# Nanobody mutations against a phosphate ABC transporter substrate-binding protein

Target, an Undibacterium phosphate ABC transporter substrate-binding protein (possibly one domain): MATIKTSYAVLLLVLSLSSNVCAYGQSSIAVVVNEKSEITSLSREELAAVYLGNLSSKVGTRELKPVDMEESETRDKFYQNLLGRSRNQMHAYWSRLVFTNRARPPKEYREEIIVDTLLANTSAIAYLPQSQVKPGMRVLLVIN

Starting nanobody binder, numbered sequentially like the target: EVQLVESGGGLVQAGGSLRLSCVASGILLSNLFLAWYRQPPGNERDWVATIVTEIKLYADSVKGRFTVSRDNAKNTLYLQMNSLEPEDTATYYCWDEDNDIWGQGTLVTVSS

Predicted structure:
């Protein structure tokens, strides 16, 4: 016969802490390239520059082809956590740049084909839930 | 009304330094996508630097010499320009990309 020794307040606190502990794996986004890519590391600044239309040049990163995911929770988390930007803010950013002919947005793919797209293109860089990383990918960084 | 006002431009000798300020009124600069552009005489506007969140990006021509920063308490965007070269001569503009608002510009002239 088990005796409950913790108060409701302590139990609620433990449940709340347990939920927070599990969030790491659920919310983590891996930034990946093909394992045959020449890119072996990337800073957050370099990643941002690539996804904002190659704002700064660096040998190697100028050849990266950013892959975007169709609008989804994963995409929203990627831009929110990297740049602090909402879905609408990213739409406005690209609408303005395209209108002024300054840059082109990353090509969008459905989430279920991101893996195949990345594995087929050694110049591609993509993001996806960390749980979806497969053999043939190199993780450059994780966006929390 | 929303305004961005640049200041701090002037005449400086090559190798010198200047700090440009862009003061905002009518809008808070915190959490905005902000940039510096410059327009050399007779040329188009060129990107110089961007700040979004804590991410700071620079054009190759200014990396290591220029630093962008934001002071949210003063509602001000800064551009620290060191080791200035005659090729840095331009009118410098701040830009709020989120609202598509430009300042009026501040002239920087770098003499040899």
């Amino acid at each position: 016969m088990a005796t409950i020794k913790t108060s409701y307040a302590v139990l609620l606190l433990v449940l709340s802490l347990s939920s927070n502990v599990c969030a790491y794996g659920q919310s983590s986004i891996a930034v990946v390239v093909n394992e045959k890519s020449e890119i072996t590391s990337l800073s957050r600044e370099e990643l941002a520059a690539v996804y904002l239309g190659n704002l700064s040049s660096k040998v190697g990163t100028r050849e990266l082809k950013p892959v975007d995911m169709e609008e989804s929770e994963t995409r929203d988390k990627f831009y929110q956590n990297l740049l602090g930007r909402s879905r609408n803010q990213m739409h406005a950013y690209w609408s303005r740049l395209v209108f002024t002919n300054r840059a082109r947005p990353p090509k969008e793919y459905r989430e279920e084909i991101i893996v195949d797209t990345l594995l087929a293109n050694t110049s591609a860089i993509a993001y996806l839930p960390q749980s979806q990383v497969k053999p043939g990918m190199r993780v450059l960084l994780v966006i929390n | 009304e929303v305004q961005l006002v640049e200041s701090g431009g002037g005449l400086v000798q090559a190798g010198g330094s200047l700090r440009l300020s862009c003061v905002a009124s009518g809008i808070l600069l915190s959490n905005l996508f902000l940039a510096w552009y410059r327009q050399p005489p007779g040329n188009e506007r060129d990107w110089v630097a961007t700040i979004v969140t804590e991410i700071k990006l620079y054009a190759d021509s200014v990396k290591g010499r220029f630093t962008v920063s934001r002071d949210n308490a003063k509602n001000t965007l800064y551009l620290q320009m060191n080791s200035l070269e005659p090729e840095d001569t331009a009118t410098y503009y701040c830009w709020d990309e989120d609202n598509d608002i430009w300042g009026q510009g501040t002239l920087v002239t770098v003499s040899s």

All structures and binding outcomes here come from computation, and none from experiment.

## 1. L28T/F33L

So here's the deal with L28T/F33L: it is predicted to bind better than the starting design, and becomes the reference. In CDR1, F33 rests against target L52, R85 and Y93, while the smaller leucine keeps only Y93. Position 28 makes no lasting contact either way. Binder D60 stops packing against target S57, and binder E97 loses its salt bridge to target R96. These losses don't explain the gain, and neither mutation can be credited alone.

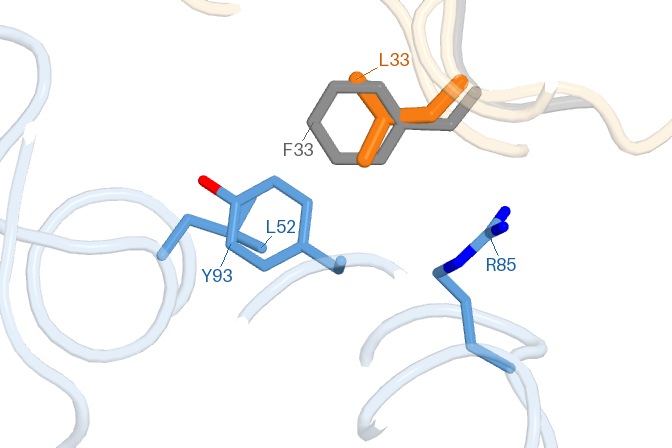
F33L beside target L52, R85 and Y93, with the old side chain gray, the new one orange and target residues blue. The close-ups each come from a single predicted structure, whose polar contacts are dashed; the text counts only contacts that most of the models share.

## 2. V52N

The V52N form is predicted to grip the target far less tightly than the reference. The CDR2 valine packs against target R85, whereas asparagine leaves the binder without a reliable placement. A polar amide probably substitutes poorly for a small nonpolar surface here.

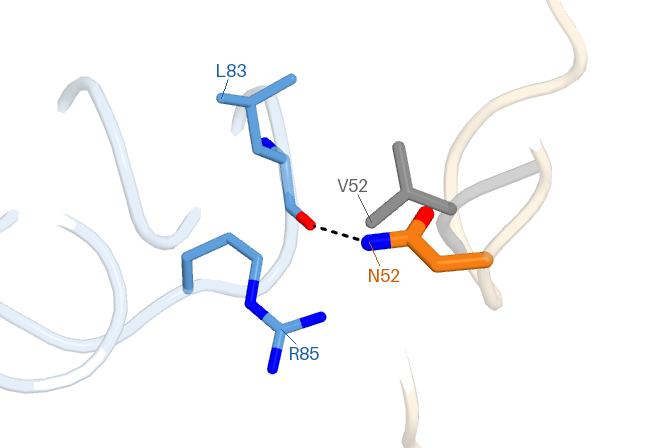
V52N with target L83 and R85.

## 3. N31Y/L33Y

N31Y/L33Y presumably makes the binder much inferior to the reference. In CDR1, N31 has a backbone hydrogen bond with target R85, and L33 leans on target Y93. With both tyrosines, no convincing complex emerges. Two rings may crowd the loop, though either could be responsible.

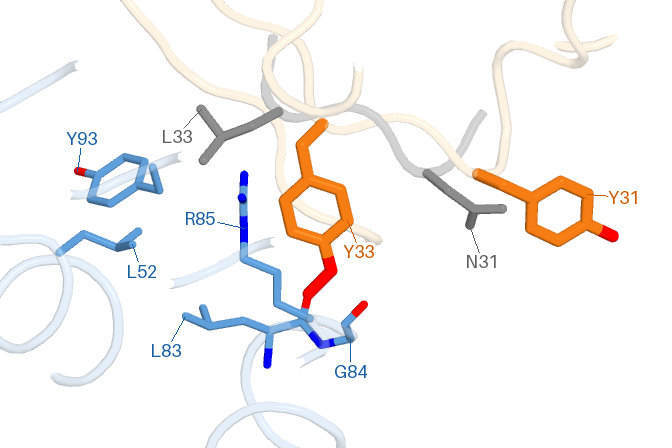
N31Y/L33Y near target L52, L83, R85 and Y93.

## 4. L33D

The L33D mutant will lose much of its affinity, by prediction. Leucine's contact with target Y93 gives way to an uncertain binding mode. Aspartate is short and costly to strip of water, so it likely cannot replace nonpolar packing, even with target R85 nearby.

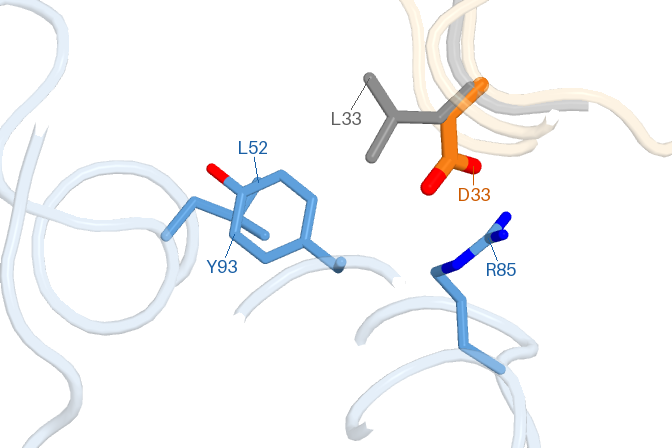
L33D laid onto the reference's pose, with target L52, R85 and Y93.

## 5. I55K/D98Q

For I55K/D98Q, we'd expect much weaker binding than the reference's. I55 in CDR2 lies against target R44 and E45. D98 in CDR3 has a salt bridge to target R85 and a backbone hydrogen bond with target R96. The mutant cannot be placed with confidence. Lysine may be repelled by R44, and neutral glutamine cannot form the salt bridge, but the effects are not separable.

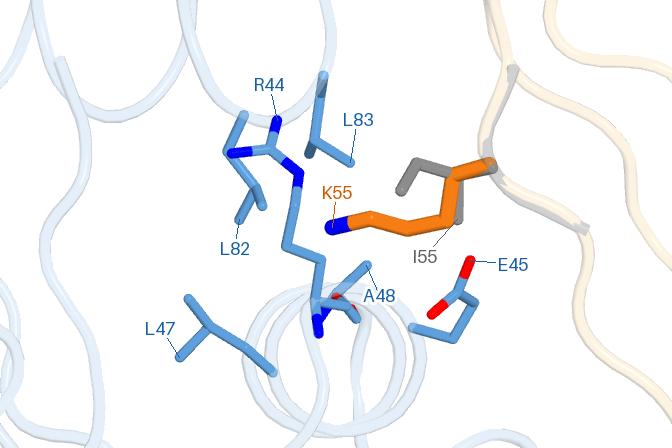
I55K laid onto the reference's pose, near target R44, E45, A48 and L82.

## 6. T53P

Here's the deal with T53P: predicted binding is worse. The CDR2 threonine packs against target L83, while proline only grazes L83 and G84. In the binder's framework, Y37 loses its hydrogen bond to target R102, and W47 moves from target L55 to N54. Binder W95 also leaves target R96. Proline's rigid backbone may reshape the loop and shift the whole binder.

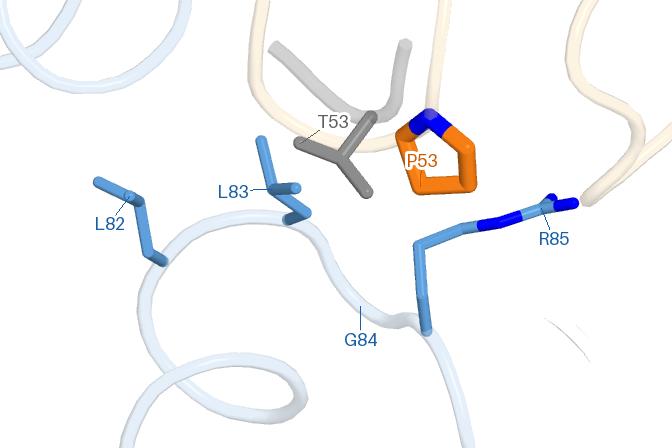
T53P with target L82, L83, G84 and R85.

## 7. I55T

The I55T form is expected to hold the target far more loosely. Isoleucine's packing against target R44 and E45 is replaced by no dependable arrangement at all. Threonine keeps the branching but is shorter and polar, which suggests that these charged neighbors offer their carbon stems as a nonpolar surface.

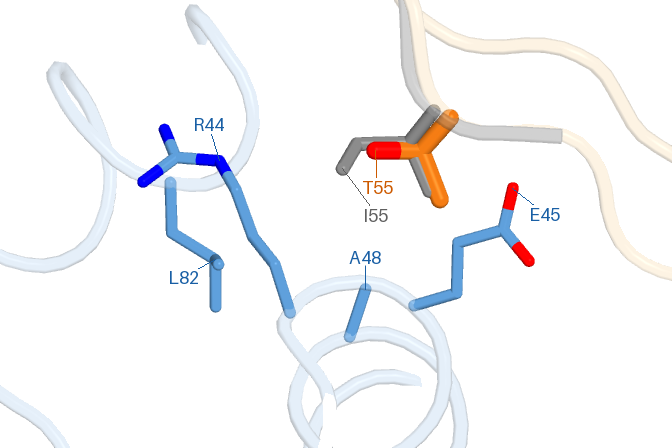
I55T with target R44, E45, A48 and L82.

## 8. L32F

L32F presumably leaves the binder far behind the reference. The CDR1 leucine only brushes target R85, yet phenylalanine yields no trustworthy complex. So light a contact doesn't explain the drop; the ring may be too bulky for the loop.

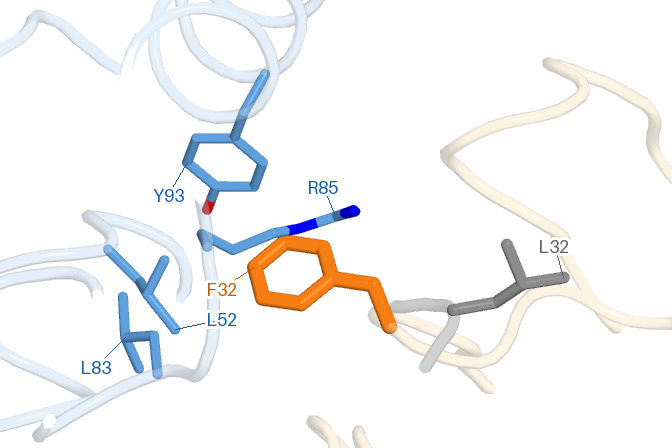
L32F near target L52, L83, R85 and Y93.

## 9. L57M/Y58L

The L57M/Y58L mutant is predicted to lose affinity. In CDR2, L57 sits on target E45 and A49, while methionine covers target A48, A49 and L52. Position 58 gives up a faint touch on target S56, and binder W47 trades target L55 for N54. Methionine's flexibility or the missing tyrosine ring could each account for the loss.

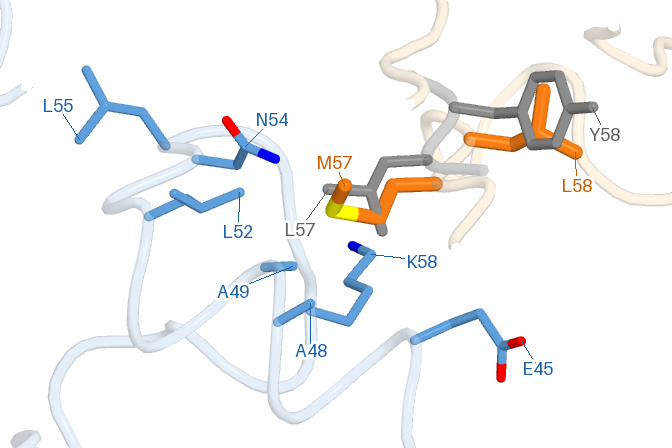
L57M/Y58L with target E45, A48, A49 and L52.

## 10. I55R/K56E

For I55R/K56E, we'd expect binding far below the reference's. I55 packs against target R44 and E45, and binder K56 just reaches E45. The mutant finds no settled position. Each new charge lies near a like charge on the target, so repulsion is plausible, although losing I55 may be enough.

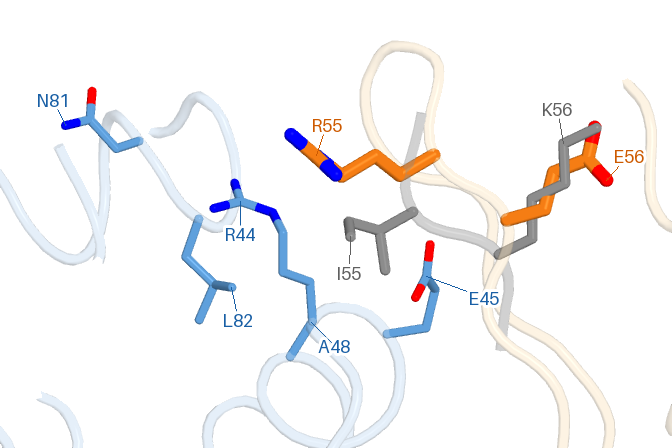
I55R/K56E near target R44, E45 and A48.

## 11. V52D/T53E

The deal with V52D/T53E is that it binds much worse in the prediction. V52 and T53 rest on target R85 and L83, respectively, and with two acids there the docking becomes unreliable. Burying carboxylates beside a leucine probably costs more than the arginine can repay.

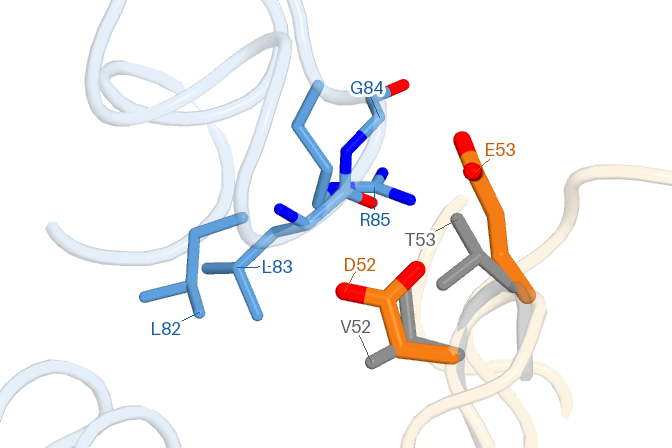
V52D/T53E laid onto the reference's pose, with target L83, G84 and R85.

## 12. V52E/T53W

The V52E/T53W form has a far weaker modelled grip. The same contacts with target R85 and L83 give way to an undetermined binding mode. Glutamate adds charge and tryptophan adds considerable bulk, and either may be too much for a spot that suits small residues.

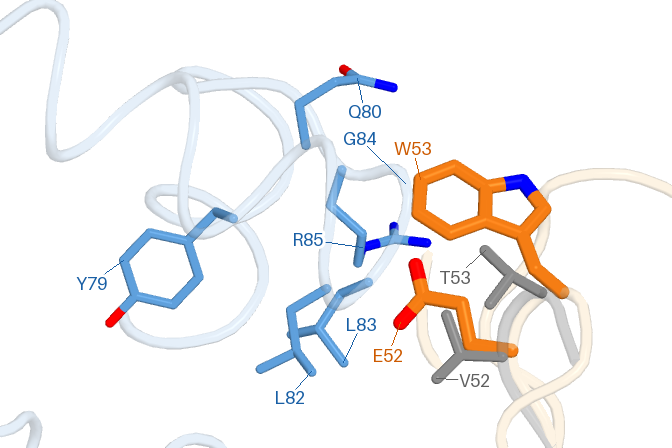
V52E/T53W laid onto the reference's pose, near target L82, L83, G84 and R85.

## 13. L57I

L57I presumably makes the binder superior to the reference, and it is carried forward alongside L28T/F33L. Isoleucine meets target E45 and A49 just as leucine does. Binder W47 shifts from target L55 to N54, and binder E97 regains its salt bridge to target R96. Branching closer to the backbone may seat the binder better against the helix bearing E45 and A49.

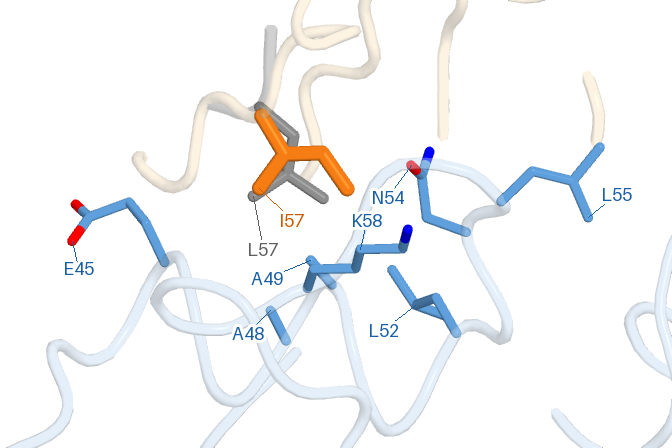
L57I with target E45, A48, A49 and L52.

## 14. V52M/D100W

The V52M/D100W mutant is computed to lose a great deal of affinity against the new reference. V52 now lies on target L83, and methionine adds target L52. In CDR3, D100 packs against target R96, while tryptophan also reaches target F99 and T100. Binder I57 loses target E45, and binder W47 returns from target N54 to L55. The added bulk may displace the binder, or removing an acid beside R96 may outweigh the extra packing.

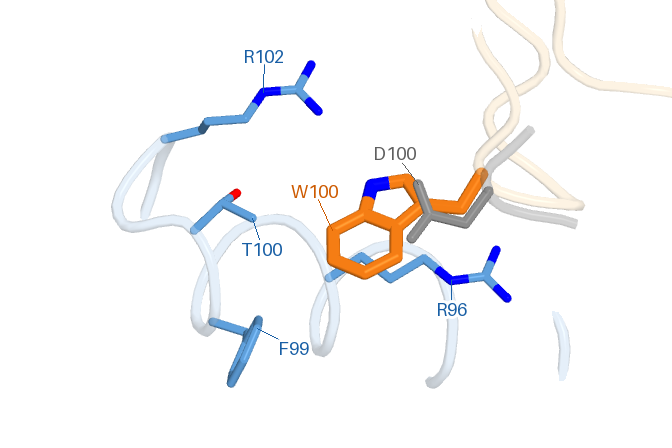
D100W with target R96, F99, T100 and R102.

## 15. I57N/A59H

For I57N/A59H, we'd expect much weaker binding than the reference's. I57 covers target E45 and A49, and A59, also in CDR2, skims target S56. No credible placement remains for the mutant. Asparagine likely matches alanine's methyl group poorly, though the histidine may contribute.

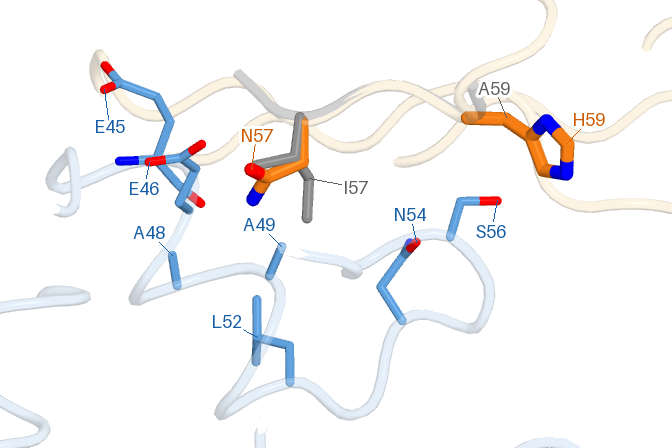
I57N/A59H laid onto the reference's pose, with target E45, A49 and S56.

## 16. L32N/A59M

Here's the deal with L32N/A59M: it is predicted to bind better, and becomes the reference. Before and after, position 32 barely meets target R85 and position 59 barely meets target S56. Binder V52 gains packing against target R85 and binder E97 against target R96, while binder D98 loses its backbone hydrogen bond with R96. The benefit may be indirect, and cannot be assigned to either mutation.

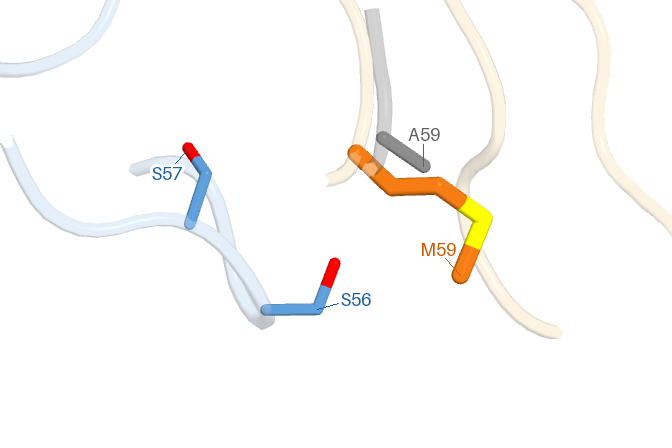
A59M with target S56 and S57.

## 17. T53D

The T53D form is predicted to grip far less tightly than this reference. Threonine packs against target L83, and aspartate against both L83 and G84. Despite the added contact, a carboxylate pressed onto a nonpolar side chain probably sheds water with no positive partner to compensate.

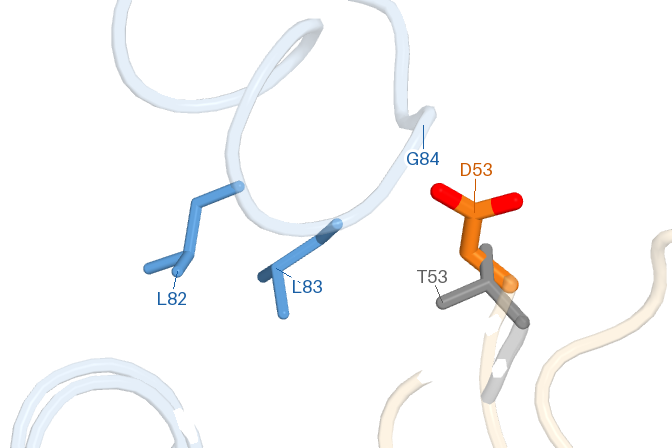
T53D with target L82, L83 and G84.

## 18. V52T/D98P

V52T/D98P presumably makes the binder inferior to the reference. Threonine exchanges valine's packing on target L83 and R85 for a hydrogen bond to the L83 backbone. Position 98 swaps its salt bridge to target R85 for a backbone hydrogen bond with target R96. Binder E54 and I57 pick up target L83 and A48, respectively, while binder E97 stops packing against R96. Both mutations give up R85, which may explain the decline.

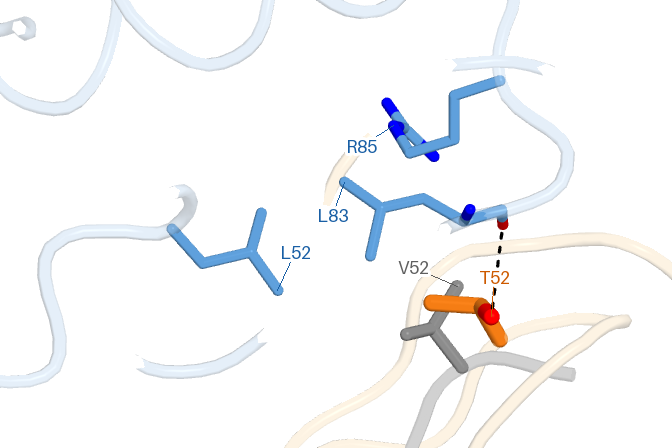
V52T with target L52, L83 and R85.

## What the target wants

The best design is the reference from mutant 16, carrying L28T/L32N/F33L/L57I/A59M. Its modelled interface is confident, and its predicted binding is far better than the starting design's.

Final sequence: EVQLVESGGGLVQAGGSLRLSCVASGITLSNNLLAWYRQPPGNERDWVATIVTEIKIYMDSVKGRFTVSRDNAKNTLYLQMNSLEPEDTATYYCWDEDNDIWGQGTLVTVSS

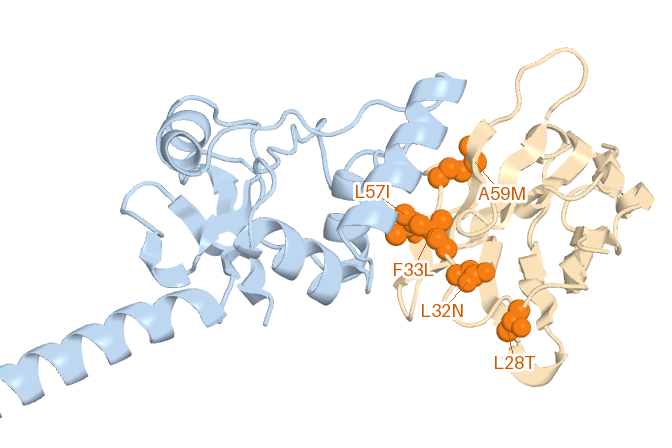
The final complex, with the target pale blue, the binder pale orange and side chains that differ from the start as orange spheres.

The predictions favor compact, uncharged side chains on the binder's CDR2 face: V52 against target L83 and R85, T53 against L83, I55 against E45, and I57 against E45 and A49. In CDR1, they favor a nonpolar residue such as L33 against target Y93.

In CDR3, they favor keeping the acids. Binder E97 forms salt bridges with target R85 and R96 and a hydrogen bond to the Y93 backbone, while D98 pairs with R85 and D100 with R96. These rest mainly on modelled contacts, since none was mutated alone. Binder Y37, W47, D60 and W95 complete the interface at target R102, N54, S57 and L97, respectively.

The predictions disfavor charge at binder positions 33 and 53, polar replacements for V52 and I55, proline at 53 and phenylalanine at 32. Nor do they reward extra contacts as such: mutants whose new side chains touch more of the target can still have weaker predicted binding.